The binder, an antibody Fv, covered a patch of strands, loops and a short helical stretch on the cyanophage baseplate Pam3 plug gp18 domain-containing protein, where hydrophobic side chains lay among acidic ones. All structures and binding outcomes here came from computation, not measurement.

Target sequence: MSLRPYIPIEKDNLPEKFEFPFGIQTFIFGINYNSSEGYFTVDLYKADGTALVIGEKMVANQPLWSDVINPDMPAERIIPMDESDPTTDITFDNFGTNVRLYIDNLEEVND

Starting Fv, the first baseline: VH: EVQLVESGGGLVQPGGSLRLSCAASGFSLKKSAMHWVRQAPGKGLEWVASISNNGRYTYYADSVKGRFTISADTSKNTAYLQMNSLRAEDTAVYYCARLNHLYDSTYWGQGTLVTVSS VL: DIQMTQSPSSLSASVGDRVTITCRASQSIRELLAWYQQKPGKAPKLLIYSADELASGVPSRFSGSRSGTDFTLTISSLQPEDFATYYCQQSLSSLWTFGQGTKVEIK

In silico complex, binder last:
């Protein structure tokens, strides 16, 4: 059982669009796999369909869109990683089992 | 420890106004969305309003839209529910709450009773 | 709007019984459903979040499950302190909705 929440993704359903809430806002995620180059990408939209980020590459242990400064982005950090092994790279075979999109809870951080 | 304390409830005539307060301690409102949930006597829970941690987003149940306004003052770590044009059907215990769907970090206040009656 | 249809509205049970309460969402809400327990005169208490995750301090006799848009709260062996009203709540939409509640009474 994971000690950290994550966004459940079924890789066999890709490409997939789905809603997911952070705080009181609901966002739309688009998850894609580029089989030619061997990586996943994330698209992020507001609930009304407004695009926030398109084609964000998942890189192990790197928070998604960390260099984007936009007050409409979810405040939570979303990190693709293997919770048990920080040296694991993302592959199609390990995504959804060993490697997941983990969420750091903003509400757990003190000022 | 996290605490939420509501105040401002009472008896009010139809068409009147009240402002409820929710004083938070043990966490910062800058880091958390806040919610108001009400419960009419003998009835179930009804979500009323929510405000995002940064105040940019507010949402209201259709039953209160246009009459109620949720707000927060982060310098006082307090959320508010301004209730205008009150009706008998607004009679309820009003809870403020910090709810998080991803974590075991849910906290409710004790509730404050609002009675709307001639 | 996402409607949560909770059943039954009430039930009577004896200590030691297995109790099952269901909620059905009017559309997919993924796993984004919570279960609350409320005793008279008290604020609700979180039992289950994310459909099947047990909240801290909640006895292991409580469990949650999901099948599509159908969600179930199970109490494996009812105890005297479990007589209360139970609510489900969806959190996918920003317009939160609760089920109508299920009152569990001692027989």
């Amino acid at each position: 059982m994971s000690l950290r929440p994550y966004i459940p993704i079924e890789k066999d359903n890709l490409p997939e669009k789905f809603e997911f809430p952070f705080g009181i806002q609901t966002f739309i995620f688009g998850i894609n796999y580029n089989s030619s180059e061997g990586y996943f990408t994330v698209d992020l939209y507001k609930a009304d369909g407004t695009a926030l980020v398109i084609g964000e590459k998942m890189v192990a242990n790197q928070p998604l869109w960390s260099d984007v400064i936009n007050p409409d982005m979810p405040a939570e950090r979303i990190i693709p990683m293997d919770e048990s092994d920080p040296t694991t790279d993302i592959t199609f075979d390990n995504f959804g089992t060993n490697v997941r999109l983990y969420i750091d809870n903003l509400e757990e951080v003190n000022d | 420890e996290v605490q939420l304390v509501e105040s401002g409830g009472g008896l009010v005539q139809p068409g009147g106004s009240l402002r409820l307060s929710c004083a938070a301690s043990g966490f910062s409102l800058k880091k958390s969305a806040m919610h108001w949930v009400r419960q009419a006597p003998g009835k179930g829970l009804e979500w009323v309003a929510s405000i995002s941690n940064n105040g940019r987003y507010t949402y209201y149940a259709d039953s209160v839209k246009g009459r109620f306004t949720i707000s927060a003052d982060t310098s006082k770590n307090t959320a508010y529910l301004q209730m205008n044009s009150l009706r008998a059907e607004d009679t309820a215990v009003y809870y403020c709450a910090r709810l998080n769907h991803l974590y075991d970090s849910t906290y409710w206040g004790q509730g404050t009773l609002v009675t709307v009656s001639s | 709007d996402i409607q949560m249809t909770q059943s039954p509205s009430s039930l009577s049970a004896s200590v030691g019984d297995r109790v099952t309460i269901t909620c059905r969402a009017s559309q997919s809400i993924r796993e984004l459903l919570a279960w609350y327990q409320q005793k008279p005169g008290k604020a609700p208490k979180l039992l289950i979040y994310s459909a099947d995750e047990l909240a801290s301090g909640v006895p292991s006799r409580f469990s949650g499950s999901r099948s599509g848009t159908d969600f179930t709260l199970t109490i494996s062996s009812l105890q005297p302190e479990d007589f209360a009203t139970y609510y489900c709540q969806q959190s996918l939409s920003s317009l939160w909705t609760f089920g109508q509640g299920t009152k569990v009474e001692i027989k």

HC and LC mark the binder's heavy and light chains, each numbered sequentially. Residues without a chain label belong to the target.

The first variant, HC S32L/S52N/Y57N with LC S94Y, ranked lower than the baseline and yielded no reliable pose. It altered hydrogen-bonding residues at HC 32 (to E107), HC 57 (to D72) and LC 94 (to the I24 backbone), along with a serine lying against I24. Leucine could not have kept the E107 bond, but no single swap could be blamed.

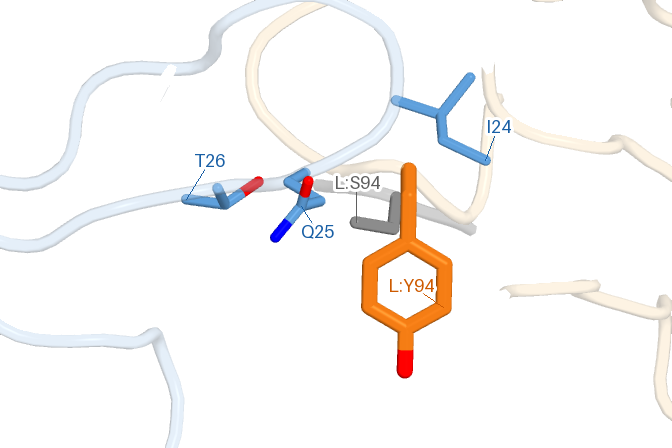
LC S94Y with target I24, Q25 and T26, showing the old side chain in gray, the new one in orange and the target in blue. Only one of the repeated predictions is pictured each time, with dashes for its possible hydrogen bonds; the text counts only contacts that most of the models share.

HC K31Y with LC W96Y was strongly disfavored by the calculation. HC K31, in CDR-H1, had only grazed L106, E107, V109 and D111, and LC W96 had no persistent contact. Those contacts hardly explained why the pose became uncertain, though a positive charge near this acidic stretch may have mattered.

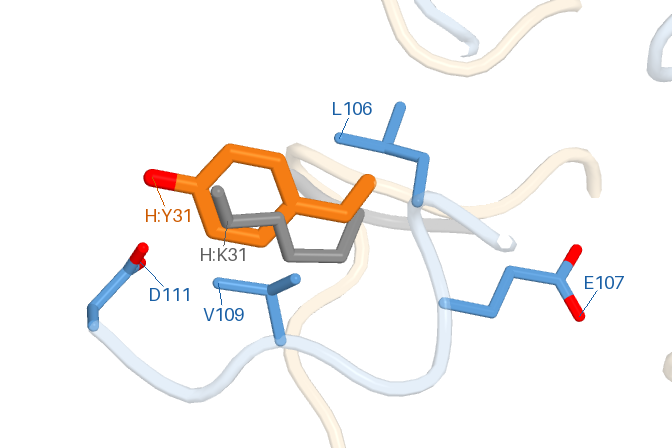
HC K31Y with target L106, E107, V109 and D111.

HC K30D/S32N/S52L with LC S94L ranked far lower, with no dependable pose. HC K30D reversed a charge near D111, inviting repulsion. The two leucines replaced small serines beside I24, where they may have been too bulky, and LC 94 lost its hydroxyl.

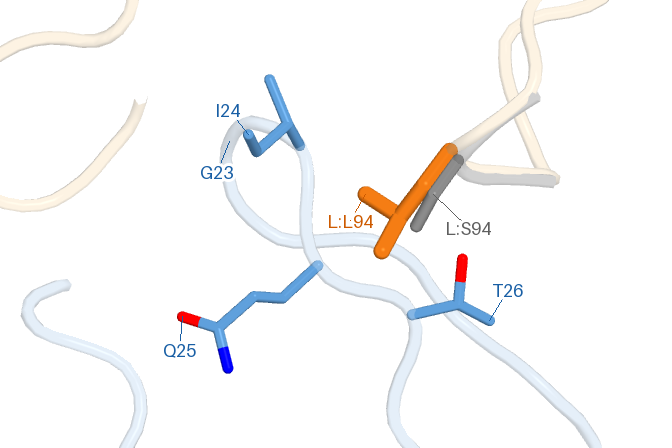
LC S94L with target G23, I24, Q25 and T26.

HC K31Y/H101N was predicted to impair binding, and the complex was not modelled with confidence. HC H101, in CDR-H3, had rested on P21 and hydrogen-bonded to its backbone. This variant could not separate replacing that histidine from replacing the lysine.

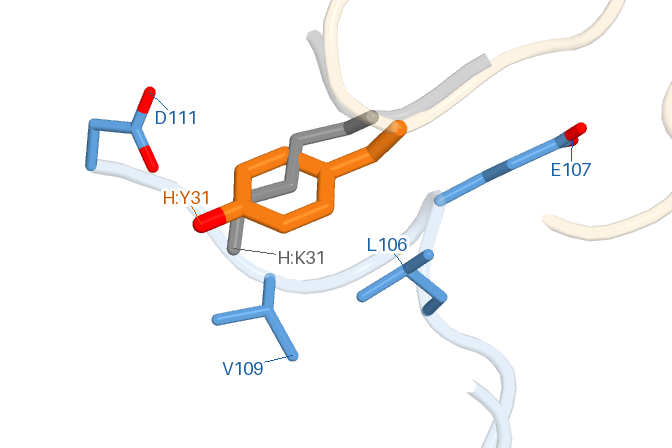
HC K31Y with target L106, E107, V109 and D111.

The calculation heavily disfavored HC S32G/N100R with LC L92R/S94D and settled on no pose. HC S32 and HC N100 had both hydrogen-bonded to E107, the latter also to N105. In CDR-L3, LC L92 had lain against E19 and LC S94 had bonded to the I24 backbone. Adding arginines near acidic residues was not enough in this combination.

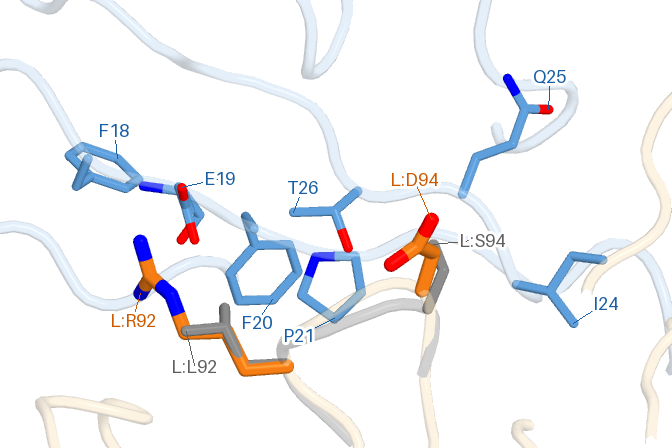
LC L92R/S94D with target F18, E19, F20, P21, I24, Q25 and T26.

HC R98N/Y103N with LC E53W/L92Q ranked lower and left the pose unresolved. Asparagine could neither form HC R98's salt bridge to E107 nor match the ring of HC Y103, which had covered P5 and N105. LC L92Q made the contact with E19 more polar, while LC E53 had only brushed M1.

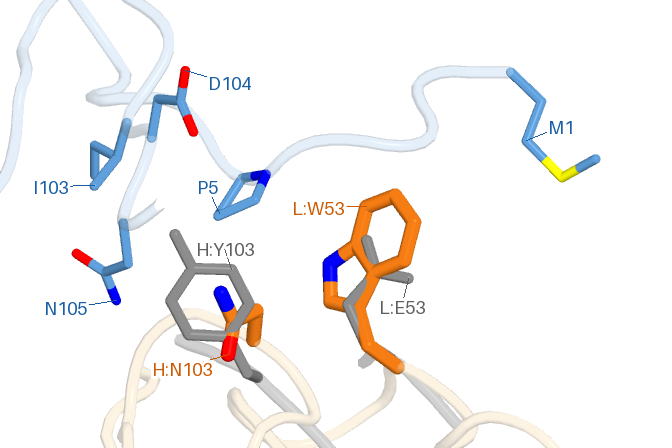
HC Y103N and LC E53W with target M1, P5, I103, D104 and N105.

For HC Y57F/R98P with LC R30S/E53Q, the prediction was impaired binding, without a trustworthy pose. The swaps removed the hydroxyl available to D72, the charge paired with E107, and the long LC R30 side chain that had lain on F18. These losses may have added up, and the starting design remained the baseline.

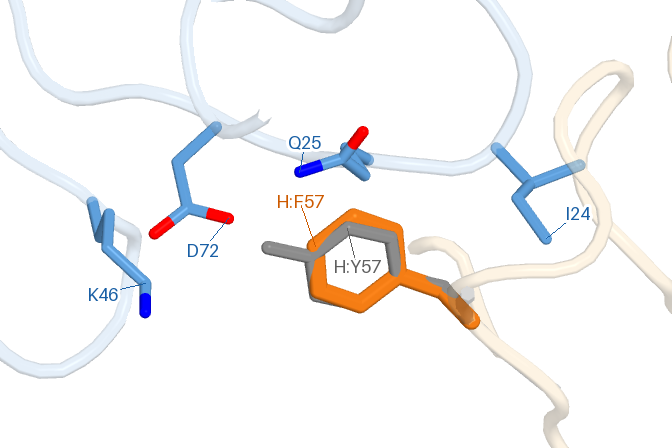
HC Y57F with target I24, Q25, K46 and D72.

HC G55Q/H101N with LC L32I/W96Y ranked far higher and became the baseline. HC N101 stayed against P21, but its hydrogen bond went to the G23 backbone instead. LC I32 kept the hydrophobic contacts with F20 and P21, LC Y96 lightly touched G23 and I24, and HC Q55 made no lasting contact. LC R30 also gained F20, and LC L92 gained P21.

A closer fit around F20–G23 was a plausible explanation, although no swap was isolated. HC H101N and LC W96Y had each ranked lower alongside HC K31Y, which cast suspicion on that partner.

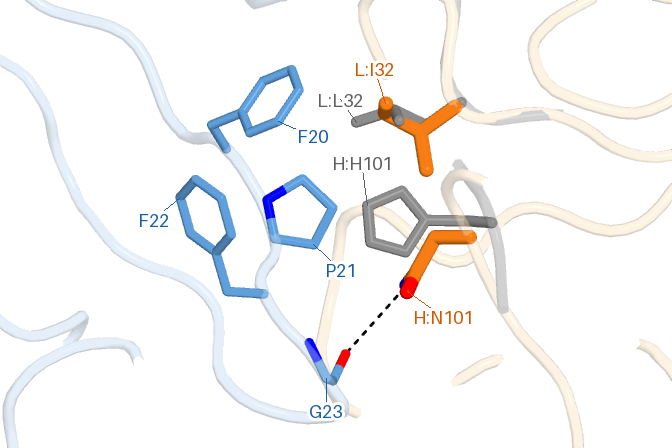
HC H101N and LC L32I with target F20, P21, F22 and G23.

HC S50T/Y59N/R98K with LC S94N was predicted to impair binding severely, and no convincing pose emerged. Three swaps changed the surroundings of I24, which HC S50 and HC Y59 had flanked while LC S94 bonded to its backbone. HC R98 had no stable contact in this baseline, so disruption near I24 seemed the likelier cause.

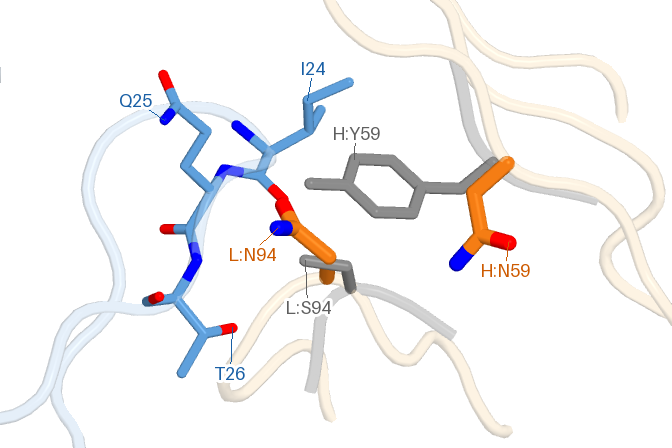
LC S94N and HC Y59N with target I24, Q25 and T26.

HC S50F/Y103G ranked far lower, also without a reliable pose. A large ring replaced the small serine against I24, probably crowding it. Glycine removed the ring that had covered P5 and N105, at a position that had also bonded to the I103 and N105 backbones.

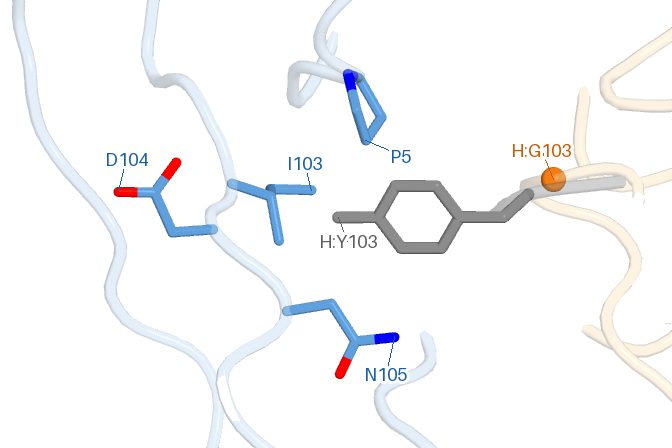
HC Y103G with target P5, I103, D104 and N105.

HC K31Y/Y57S/L102P with LC L92H was strongly disfavored, and its placement was uncertain. HC K31 had by then lain against E107 and N110, HC Y57 against Q25, and LC L92 against E19 and P21. HC L102 had occupied the hydrophobic patch formed by P5, F20 and I103, where proline may have covered less and distorted CDR-H3.

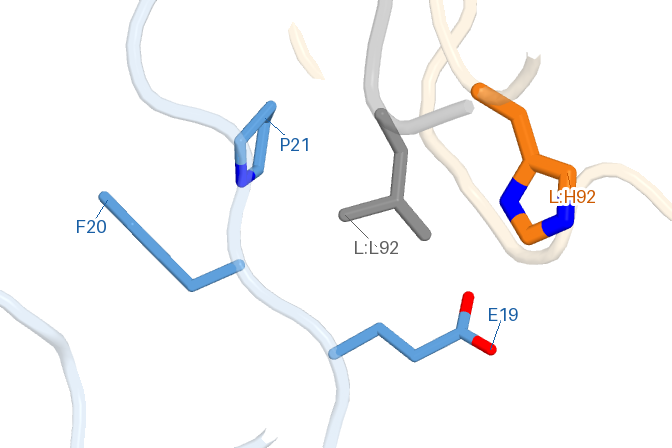
LC L92H with target E19, F20 and P21.

HC N54F/N100H ranked lower than the baseline. HC 54, in CDR-H2, traded a faint touch on P71 for packing against L106, while HC 100 lost its slight contact with N105. New contacts with G23 and I24 appeared, but HC S50 left I24, and HC R56 lost both P71 and its salt bridge to D72. The new hydrophobic contacts apparently did not repay those losses.

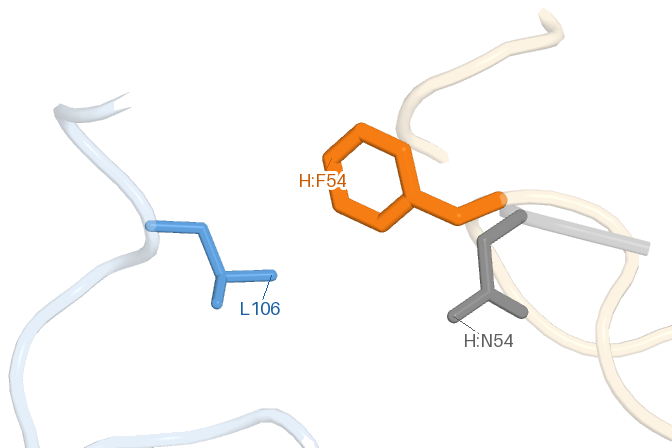
HC N54F with target L106.

The calculation strongly disfavored HC L29I/K31Y/N100S/L102Y and gave it no credible pose. HC L29 had made no regular contact and HC N100 very little. The more involved positions were HC 31, at E107 and N110, and HC 102, at P5, F20 and I103, and both received a bulkier ring.

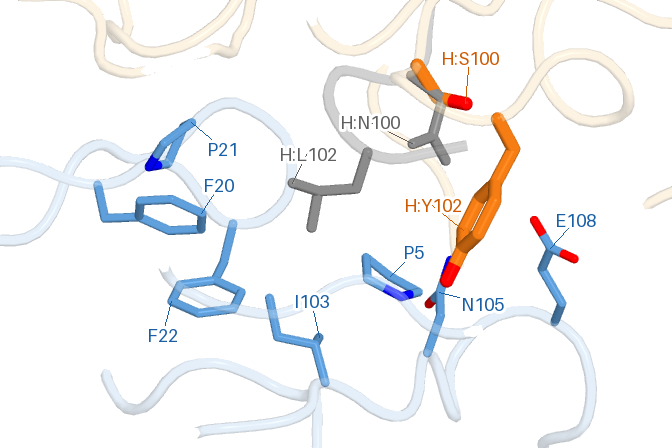
HC L102Y/N100S with target P5, F20, P21, F22, I103, N105 and E108.

HC N100S/L102Y was predicted to improve binding and was carried forward as the baseline. HC Y102 kept P5, F20 and I103, extended onto P21 and hydrogen-bonded to its backbone. Tyrosine seemed to suit a hydrophobic patch with an available backbone partner, though it was never tested apart from the serine. HC S100 had no persistent contact, and HC Y103 lost its bond to the I103 backbone. The contrast with the preceding variant placed that one's penalty on HC L29I, HC K31Y or both.

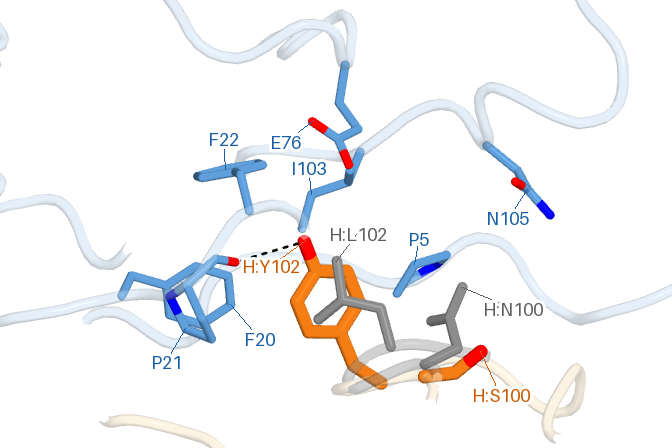
HC L102Y/N100S with target P5, F20, P21, F22, E76, I103 and N105.

HC L29I/S32A/S105N with LC E31I ranked lower and was not kept. LC I31 only skimmed P8, which the glutamate had packed against, and LC R30 lost F20 while gaining a salt bridge to E16. That looser CDR-L1 packing may have outweighed the new charge pair. HC A32 and HC N105 made marginal contacts with target E107 and N105, respectively. HC I29 made none, but a pose survived, further implicating HC K31Y in the earlier losses.

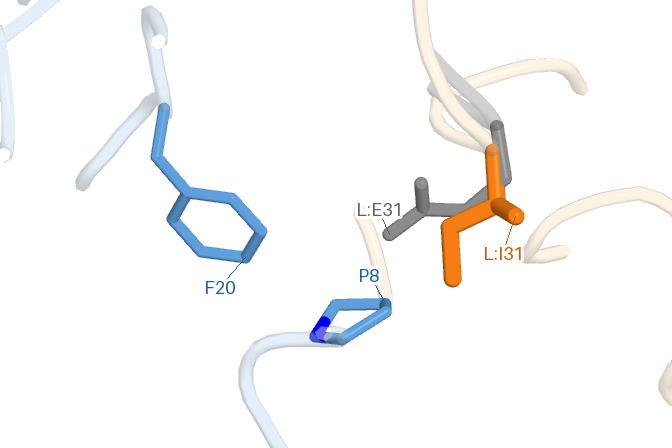
LC E31I with target P8 and F20.

HC Y59N/S105P was predicted to impair binding greatly. HC N59 exchanged the tyrosine's packing on I24 for a hydrogen bond to its backbone, while LC S94 lost its own bond there and HC Y57 picked up contact with I24. The new bond thus seemed merely to replace an old one, at the cost of an aromatic ring. HC P105 had no steady contact but could have strained CDR-H3.

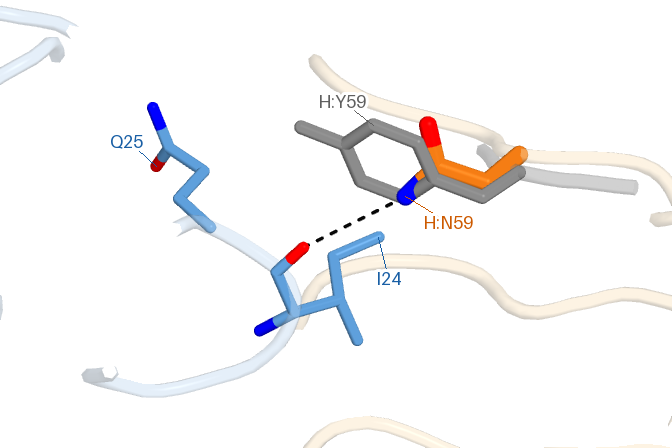
HC Y59N with target I24 and Q25.

The best design overall carried HC G55Q/N100S/H101N/L102Y and LC L32I/W96Y. It ranked far higher than the start, with a confidently predicted interface.

Final Fv: VH: EVQLVESGGGLVQPGGSLRLSCAASGFSLKKSAMHWVRQAPGKGLEWVASISNNQRYTYYADSVKGRFTISADTSKNTAYLQMNSLRAEDTAVYYCARLSNYYDSTYWGQGTLVTVSS VL: DIQMTQSPSSLSASVGDRVTITCRASQSIREILAWYQQKPGKAPKLLIYSADELASGVPSRFSGSRSGTDFTLTISSLQPEDFATYYCQQSLSSLYTFGQGTKVEIK

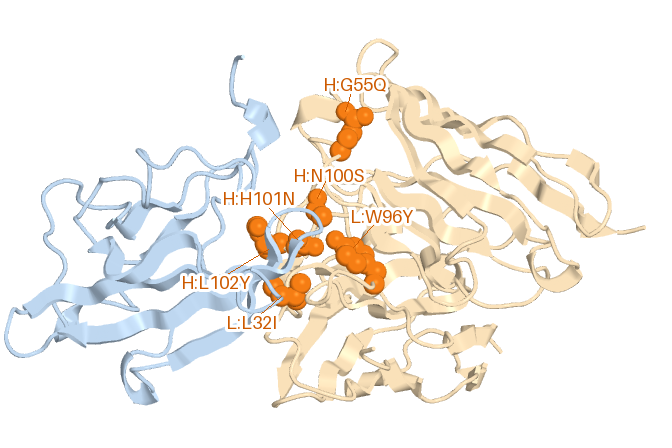
The final complex, with the target in pale blue, the binder in pale orange and side chains that differ from the start as orange spheres.

The predictions favored hydrophobic cover over P5, F20, P21 and I103, combined with hydrogen bonds to the target backbone. Tyrosines at HC 102 and 103, isoleucine at LC 32 and leucine at LC 92 supplied the cover, while HC Y102 and the compact, polar HC N101 bonded to P21 and G23. Around I24, the preferred set was small serines at HC 50, HC 52 and LC 94, with an aromatic ring at HC 59. At the edges, the favored design paired HC R56 and HC Y57 with D72, HC R98 with E107, and LC R30 and LC E31 with P8, the arginine also lying on F18 and F20.

The calculation disfavored variants that enlarged the serines around I24, removed the rings at HC 57, 59 or 103, put proline in CDR-H3, or replaced HC K31 with tyrosine. Because every variant combined swaps, these remained patterns to avoid rather than proven effects of single residues.